Side-chain replacements in a nanobody against a Bacillales HTH domain-containing protein

The binder covers a mostly helical surface on an HTH domain-containing protein from Bacillales. This surface joins a helix near the start of the target chain, the loop that follows it and a helix near the end.

Target sequence: MNTRQKDILNLLLSEPDDYLVVQDFADRVKCSEKTIRNDLKTIEDYLNQHSHAQLIRKPGLGVYLNIEDHERARLSRQLYTEHHAAKR

Starting nanobody: DVQLVESGGGLVNPGGSLRLSCAASGRTFSKSAMGWFRQAPGKEREFVVAINRFGVAADAVSLEGRFTISRDNAKNTVYLQINSLRPEDTAVYYCASRRYFLYSTLEDDSEYDYWGQGTLVTVSS

Co-folded model of the target and the binder:
């Protein structure tokens, strides 16, 4: 995953109070809504390979991450390790 | 709705160490990302280090790992340990908070919502 995709996942891992619409991601990572939709597919594949988390999509409400607390902290740490290795 | 107060600054000798504290008030500290910035006289404010709500930290590569951030959510406090102090580390150090820990903008001070008033660190020559 690239930096933008890690940031999108970090938004979900931060435990937002409600569903996030695609525009919420687009505003925070400063890219198009089409790019966000493509990135969410990549993120969903990553989650399936590395966790039991589920990316939930509800028409009219947006996107939220169904994940257990211990996996949320673990994935946050894993993303940092991958980011640090890629930056170097 | 968040107030941040830095403390622990002072005069130190080169090669010494110093620990800064940032006390936070407000309901959202435990869900916030926290960062440290510094501003030397006549220079722009620069990123030092940030930490997410889970304790995962990212620092500025140029600082060579001499700056360690930690947090204590029970005390609503963030710490900055500064080791191997150099005269060029002389600056006002600012604590700041933001809602989300995003790698693309961690170093961008405009992305931080709340700021302390700063604590001065002076390293003698």
């Amino acid at each position: 995953m690239n930096t933008r995709q890690k940031d999108i996942l970090n938004l979900l891992l931060s435990e937002p109070d409600d569903y996030l619409v695609v525009q919420d991601f687009a505003d925070r990572v400063k890219c198009s809504e089409k790019t966000i939709r493509n990135d969410l597919k990549t993120i969903e594949d990553y989650l399936n390979q590395h966790s039991h988390a589920q990316l939930i999509r509800k028409p009219g409400l947006g996107v939220y991450l169904n994940i257990e607390d211990h996996e949320r902290a673990r994935l946050s740490r894993q993303l940092y390790t991958e980011h640090h290795a890629a930056k170097r | 709705d968040v107030q941040l107060v830095e403390s622990g600054g002072g005069l130190v000798n080169p090669g010494g160490s110093l620990r800064l504290s940032c006390a936070a008030s407000g309901r959202t500290f435990s869900k916030s990302a926290m960062g440290w910035f510094r501003q030397a006289p006549g220079k722009e404010r620069e990123f030092v280090v940030a930490i997410n709500r889970f304790g995962v930290a990212a620092d500025a590569v140029s600082l060579e790992g001499r700056f360690t951030i930690s947090r204590d959510n029970a005390k609503n406090t963030v710490y900055l340990q500064i080791n191997s102090l150099r005269p060029e580390d002389t600056a006002v150090y600012y604590c700041a908070s933001r809602r989300y820990f995003l790698y693309s903008t961690l170093e961008d001070d405009s992305e931080y919502d709340y700021w302390g008033q700063g604590t001065l660190v002076t390293v003698s020559s």

Numbering runs sequentially along each chain, without an antibody scheme. All structures and outcomes are computed, with a score for the predicted interface standing in for any experiment. Each step is compared with the parent, the best design up to that point.

At the start, the binder's CDR2 loop lies mainly against the target's later helix, around Ser76 and Tyr80. CDR3 follows the early helix from target Asp7 to Ser14 and reaches across to Tyr80 and His83, while Lys31 of CDR1 forms a salt bridge with target Asp17.

Step 1. Phe54Ser, in CDR2, scores far below the parent and is dropped. The phenylalanine packs against target Arg72 and Ala73, and its backbone hydrogen-bonds to Arg77. With serine the model finds no reliable binding arrangement, probably because a small polar group cannot cover the helix surface as the ring does.

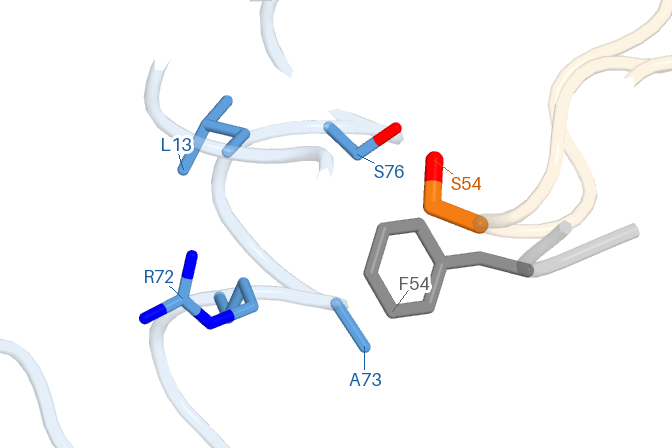
Phe54Ser is laid onto the parent's pose near target Leu13, Arg72, Ala73 and Ser76, with the old side chain gray, the new one orange and target residues blue. Dashes in these pictures mark polar contacts in a single prediction; the text counts only contacts that most of the models share.

Step 2. Ala57Leu, in CDR2, is predicted to be harmless but brings no gain, so the parent stays. Both side chains only graze target Tyr80, which suggests that the added bulk finds nothing to fill.

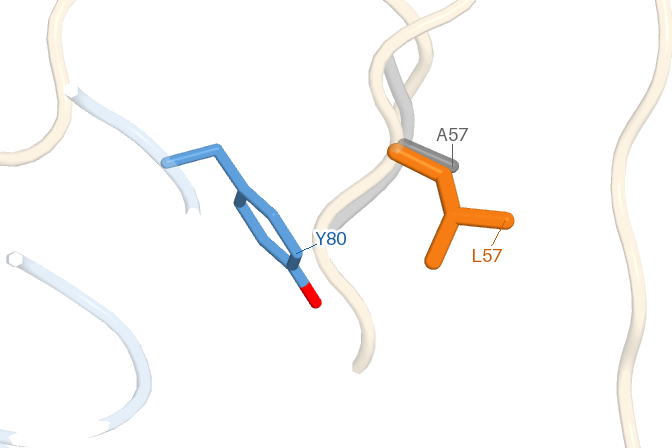
Ala57Leu is shown with target Tyr80.

Step 3. Ser104Arg, in CDR3, is far inferior by the score and is discarded. Serine hydrogen-bonds to target Asp7 through both backbone and side chain, whereas the arginine variant cannot be placed with confidence. Arginine might seem a natural partner for aspartate, but its long, charged side chain apparently does not fit here.

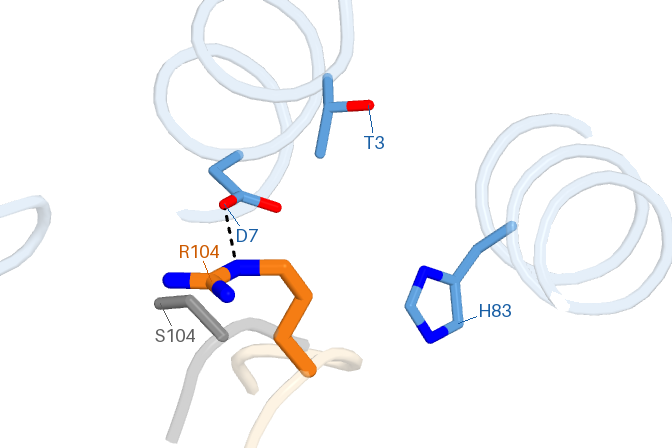
Ser104Arg is shown near target Thr3, Asp7 and His83.

Step 4. Phe101Trp, in CDR3, scores above the parent and is carried forward. Phenylalanine makes a backbone hydrogen bond to target Asn10; tryptophan packs on Asn10 and makes its backbone bond to Ser14. Binder Tyr100 gains packing on target Pro16, while binder Arg53 and Tyr103 lose their bonds to the target backbone. The broader ring may cover enough of the early helix to outweigh those losses.

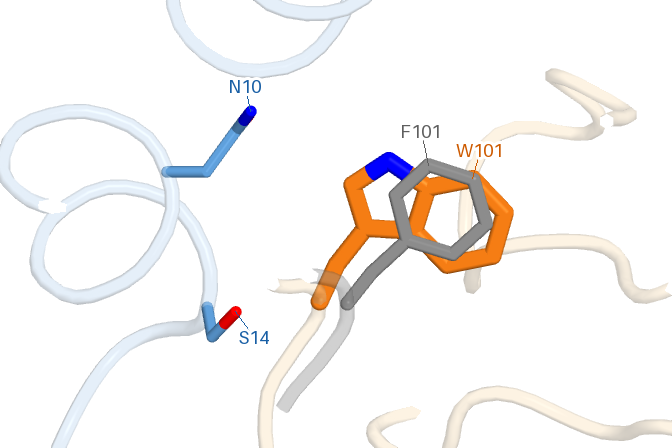
Phe101Trp is shown beside target Asn10 and Ser14.

Step 5. Tyr100Phe with Trp101Arg, both in CDR3, is predicted to be very harmful, and neither is kept. In the parent, Tyr100 rests on target Leu11, Ser14, Pro16 and Arg28, and Trp101 contacts Asn10 and Ser14. The variant yields no dependable model of the complex. It removes a hydroxyl and exchanges a ring for a charge, and this step cannot separate the two effects.

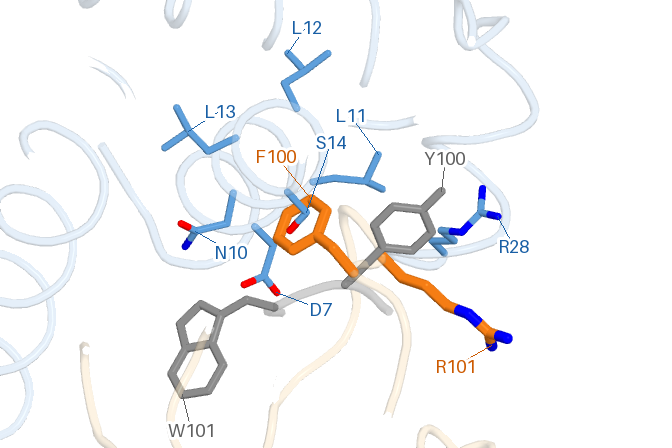
Tyr100Phe and Trp101Arg are laid onto the parent's pose near target Asn10, Leu11, Ser14 and Arg28.

Step 6. Arg99Asn, in CDR3, scores far below the parent and is set aside. Arginine hydrogen-bonds to the backbone of target Ser14 and Glu15 and forms a salt bridge with Asp17. With asparagine the binder's placement becomes uncertain. A short, neutral amide probably lacks the reach and charge to engage this acidic loop.

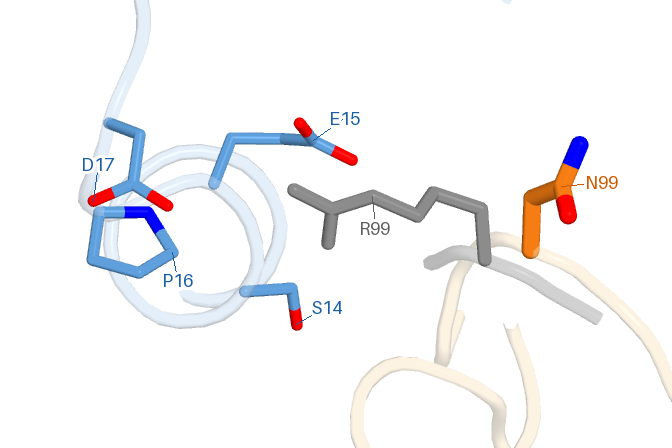
Arg99Asn is shown with target Ser14, Glu15, Pro16 and Asp17.

Step 7. Val56Asp, in CDR2, is greatly inferior by the score, leaving the parent unchanged. Valine packs on target Arg77 and Tyr80, and the aspartate variant has no credible docked position. Despite the nearby arginine, the site seems to call for nonpolar contact, where a carboxylate would give up water for little return.

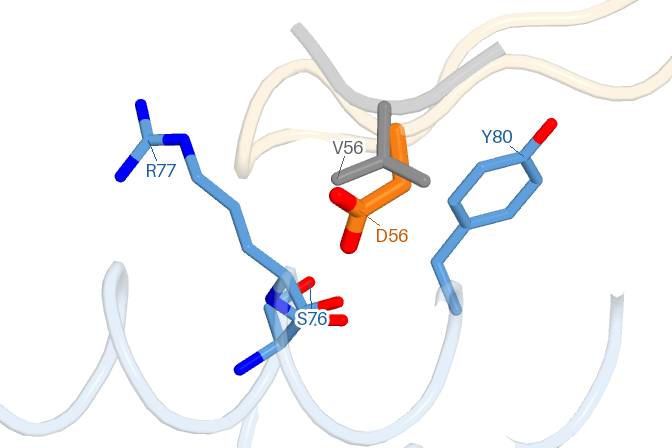
Val56Asp is laid onto the parent's pose beside target Ser76, Arg77 and Tyr80.

Step 8. Leu102His, in CDR3, is predicted to do severe harm and is not retained. Leucine packs against target Asp7 and Leu11, one helical turn apart. With histidine the model cannot settle on a complex, plausibly because a flat, polar ring is a poor substitute in a leucine-to-leucine contact.

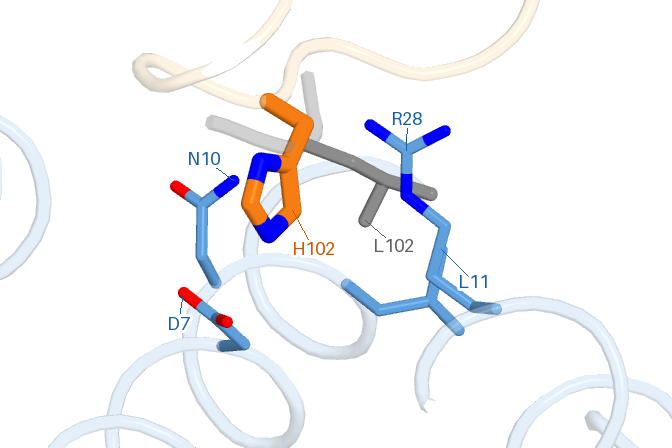
Leu102His is shown among target Asp7, Asn10, Leu11 and Arg28.

Step 9. Arg53Glu, in CDR2, is superior by the score and joins Trp101 in the parent. Arginine forms a salt bridge with target Glu15 but lies close to the like-charged Arg72; glutamate hydrogen-bonds to Ser14 instead. Binder Arg99 gives up its links to target Asp17 and the Glu15 backbone for a salt bridge with Glu15. Binder Tyr100 trades packing on target Pro16 for a hydrogen bond to Glu15, and binder Val56 adds packing on Ser76. The likely benefit is relief of repulsion, with CDR3 taking over Glu15.

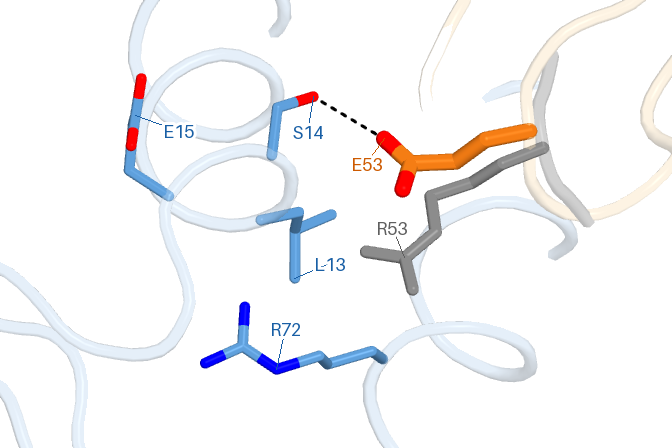
Arg53Glu is shown with target Leu13, Ser14, Glu15 and Arg72.

Step 10. Arg99Glu with Tyr103Asn, both in CDR3, scores below the parent, and the pair is dropped. Position 99 loses its bonds to target Ser14 and Glu15 and now puts a negative charge beside Glu15. Asn103 retains tyrosine's contacts with target Asp7, Tyr80 and His83 and adds a hydrogen bond to the Leu79 backbone. Binder Phe54 and Trp101 lose backbone bonds, though Trp101 gains packing on target Tyr80. Charge repulsion is a plausible cause, but neither replacement is tested alone.

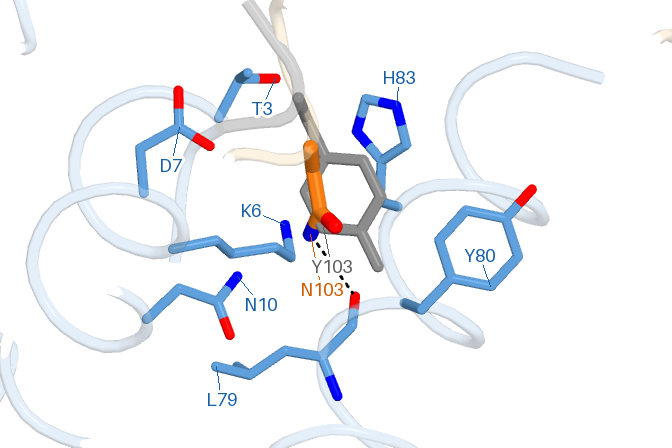
Tyr103Asn is shown near target Asp7, Leu79, Tyr80 and His83.

Step 11. Ser104Asn, in CDR3, is about level with the parent by the score and is not adopted. The backbone hydrogen bond to target Asp7 survives, while the side-chain bond disappears. That second bond thus appears dispensable, at least with a compact, neutral residue here.

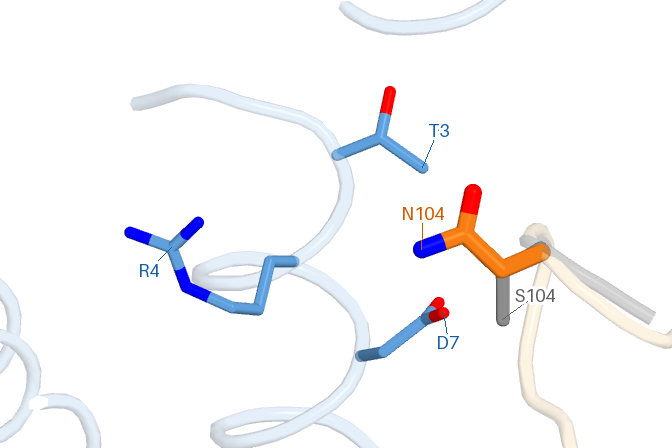
Ser104Asn is shown with target Thr3, Arg4 and Asp7.

Step 12. Ala57Ser, in CDR2, is predicted to be neutral, and alanine stays. Serine, like alanine and leucine, only brushes target Tyr80. The position seems too peripheral for these differences in size or polarity to matter.

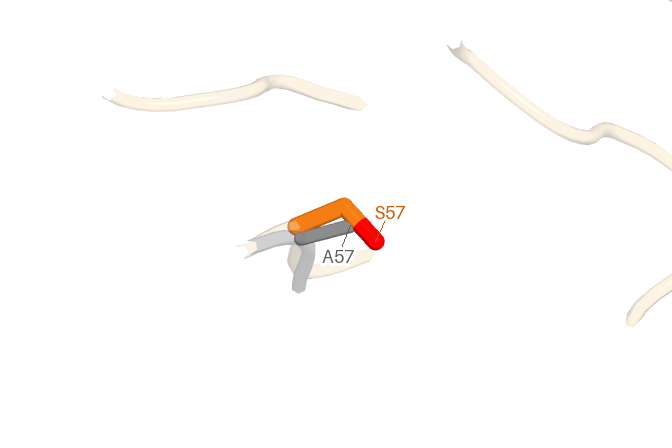
Ala57Ser is shown with no target residue near enough to draw.

Step 13. Leu102Arg, in CDR3, scores far below the parent and is discarded. Leucine's packing on target Asp7 and Leu11 gives way to a complex the model cannot define. Together with the histidine result, this suggests a need for a nonpolar side chain, even with an acidic target residue alongside.

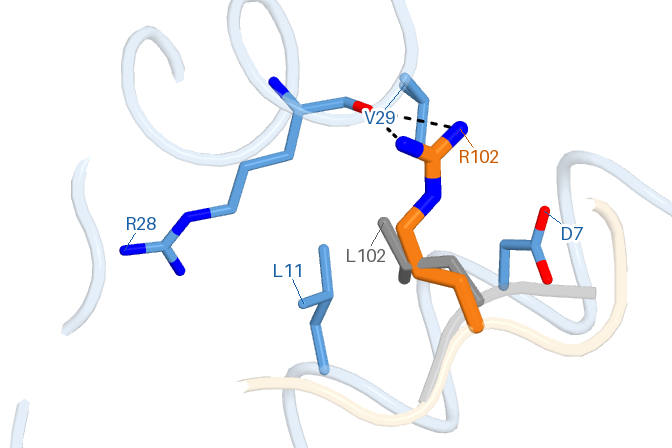
Leu102Arg is shown near target Asp7, Leu11, Arg28 and Val29.

Step 14. Tyr103Phe with Ser104Gln, both in CDR3, is predicted to be helpful, and both enter the parent. Phe103 keeps the backbone bond to target Asp7 and the packing on Tyr80 and His83, and adds packing on Lys6 and Leu79. Gln104 bonds to Asp7 through backbone and side chain, as serine does, while binder Phe54 loses its backbone bond to Arg77. The ring may sit better between the helices without its hydroxyl, but the gain can be credited only to the pair.

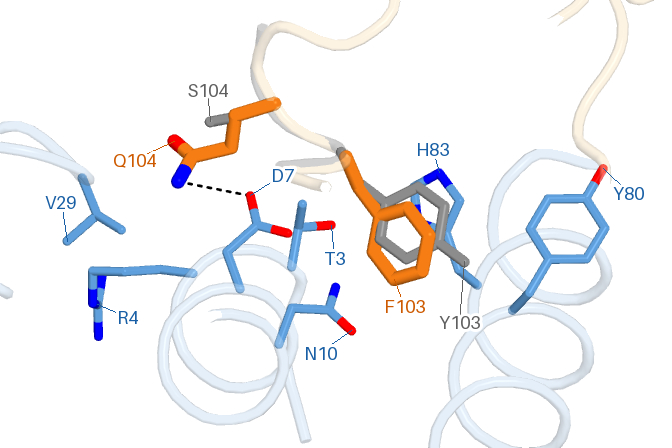
Tyr103Phe and Ser104Gln are shown with target Thr3, Asp7, Asn10, Tyr80 and His83.

Step 15. Val56Met with Asp59Gly, both in CDR2, is inferior by the score, so the parent stands. Methionine packs on target Ser76, Arg77 and Tyr80 just as valine does, and glycine loses aspartate's marginal contact with Tyr80. Binder Ala57, Phe103 and Gln104 gain contacts with target Tyr80, Asp7 and Thr3, respectively. However, binder Glu53 and Arg99 lose their bonds to target Ser14, and binder Ala58 comes off Tyr80. The binder may shift slightly, though the contacts do not reveal which replacement is responsible.

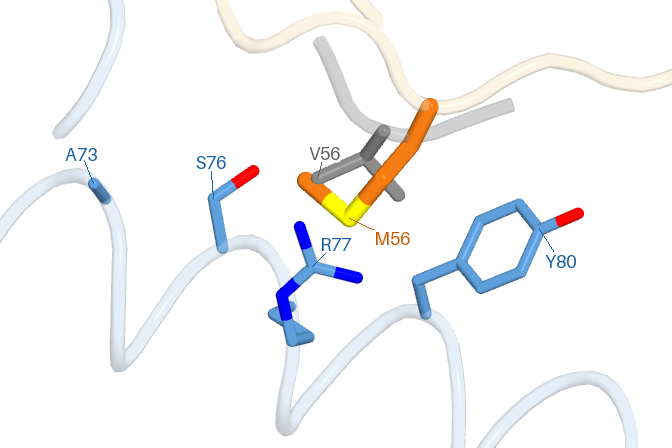
Val56Met is shown against target Ala73, Ser76, Arg77 and Tyr80.

Step 16. Asn52Thr, in CDR2, is predicted to be very harmful and is left out. Asparagine hydrogen-bonds to target Ser76, which threonine scarcely reaches. In CDR3, Arg99 also loses its bond to the target Ser14 backbone, and Trp101 its bond to Asn10. The longer amide may therefore help seat both binder loops.

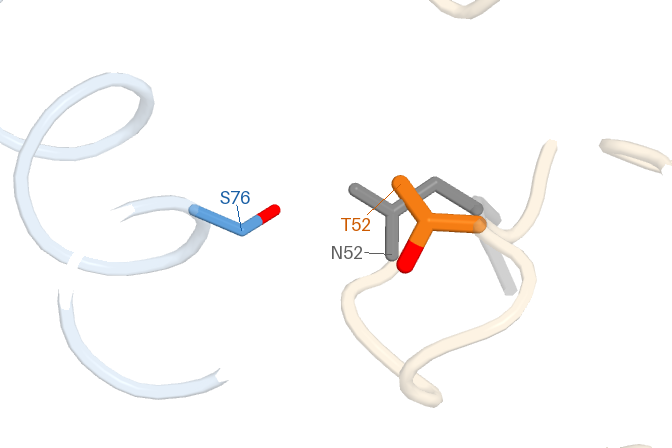
Asn52Thr is shown beside target Ser76.

Step 17. Trp101Arg, in CDR3, is far inferior by the score, and tryptophan remains. In this parent, tryptophan's listed contact is a backbone hydrogen bond to target Asn10; with arginine, no trustworthy complex emerges. That bond alone does not explain the loss, so the ring may also support the loop's shape. This replacement could account for step 5, leaving the effect of Tyr100Phe unknown.

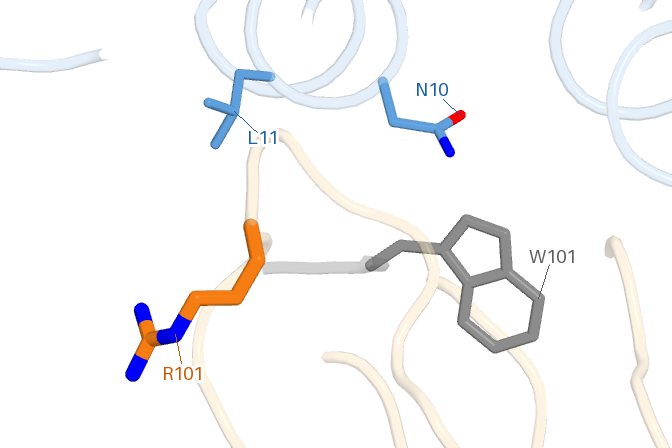
Trp101Arg is laid onto the parent's pose near target Asn10 and Leu11.

The best design is the one from step 14, carrying Arg53Glu, Phe101Trp, Tyr103Phe and Ser104Gln. It scores far above the starting nanobody, and its interface is predicted with confidence.

Final nanobody: DVQLVESGGGLVNPGGSLRLSCAASGRTFSKSAMGWFRQAPGKEREFVVAINEFGVAADAVSLEGRFTISRDNAKNTVYLQINSLRPEDTAVYYCASRRYWLFQTLEDDSEYDYWGQGTLVTVSS

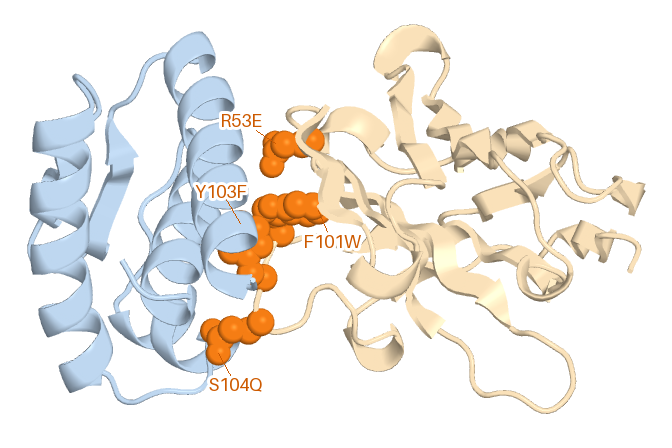
The final complex shows the target in pale blue, the binder in pale orange and the side chains that differ from the start as orange spheres.

Against this target, the predictions favor nonpolar packing on both helices, framed by well-placed polar groups. On the later helix, they favor an aromatic ring at binder position 54 over target Arg72 and Ala73, valine at 56 against Arg77 and Tyr80, and asparagine at 52 to bond with Ser76. On the early helix, they favor leucine at binder 102 against target Leu11 and a large aromatic at 101 beside Asn10. Phenylalanine at binder 103, spanning the helices, and glutamine at 104, bonded to target Asp7, are favored as a pair.

Near the target's acidic loop, the preferred arrangement is binder Arg99 paired with target Glu15 and binder Glu53 bonded to Ser14. Binder Tyr100 contacts target Leu11, Ser14, Glu15 and Arg28, though it is never varied alone. Binder position 57 appears tolerant.

The predictions argue against small polar substitutes at binder 54 and 99, threonine at 52, aspartate at 56, histidine at 102, and arginine at 101, 102 or 104. They also suggest keeping like charges away from target Arg72 and Glu15. An opposite charge nearby on the target is not, by itself, a reason to give up a side chain that packs well.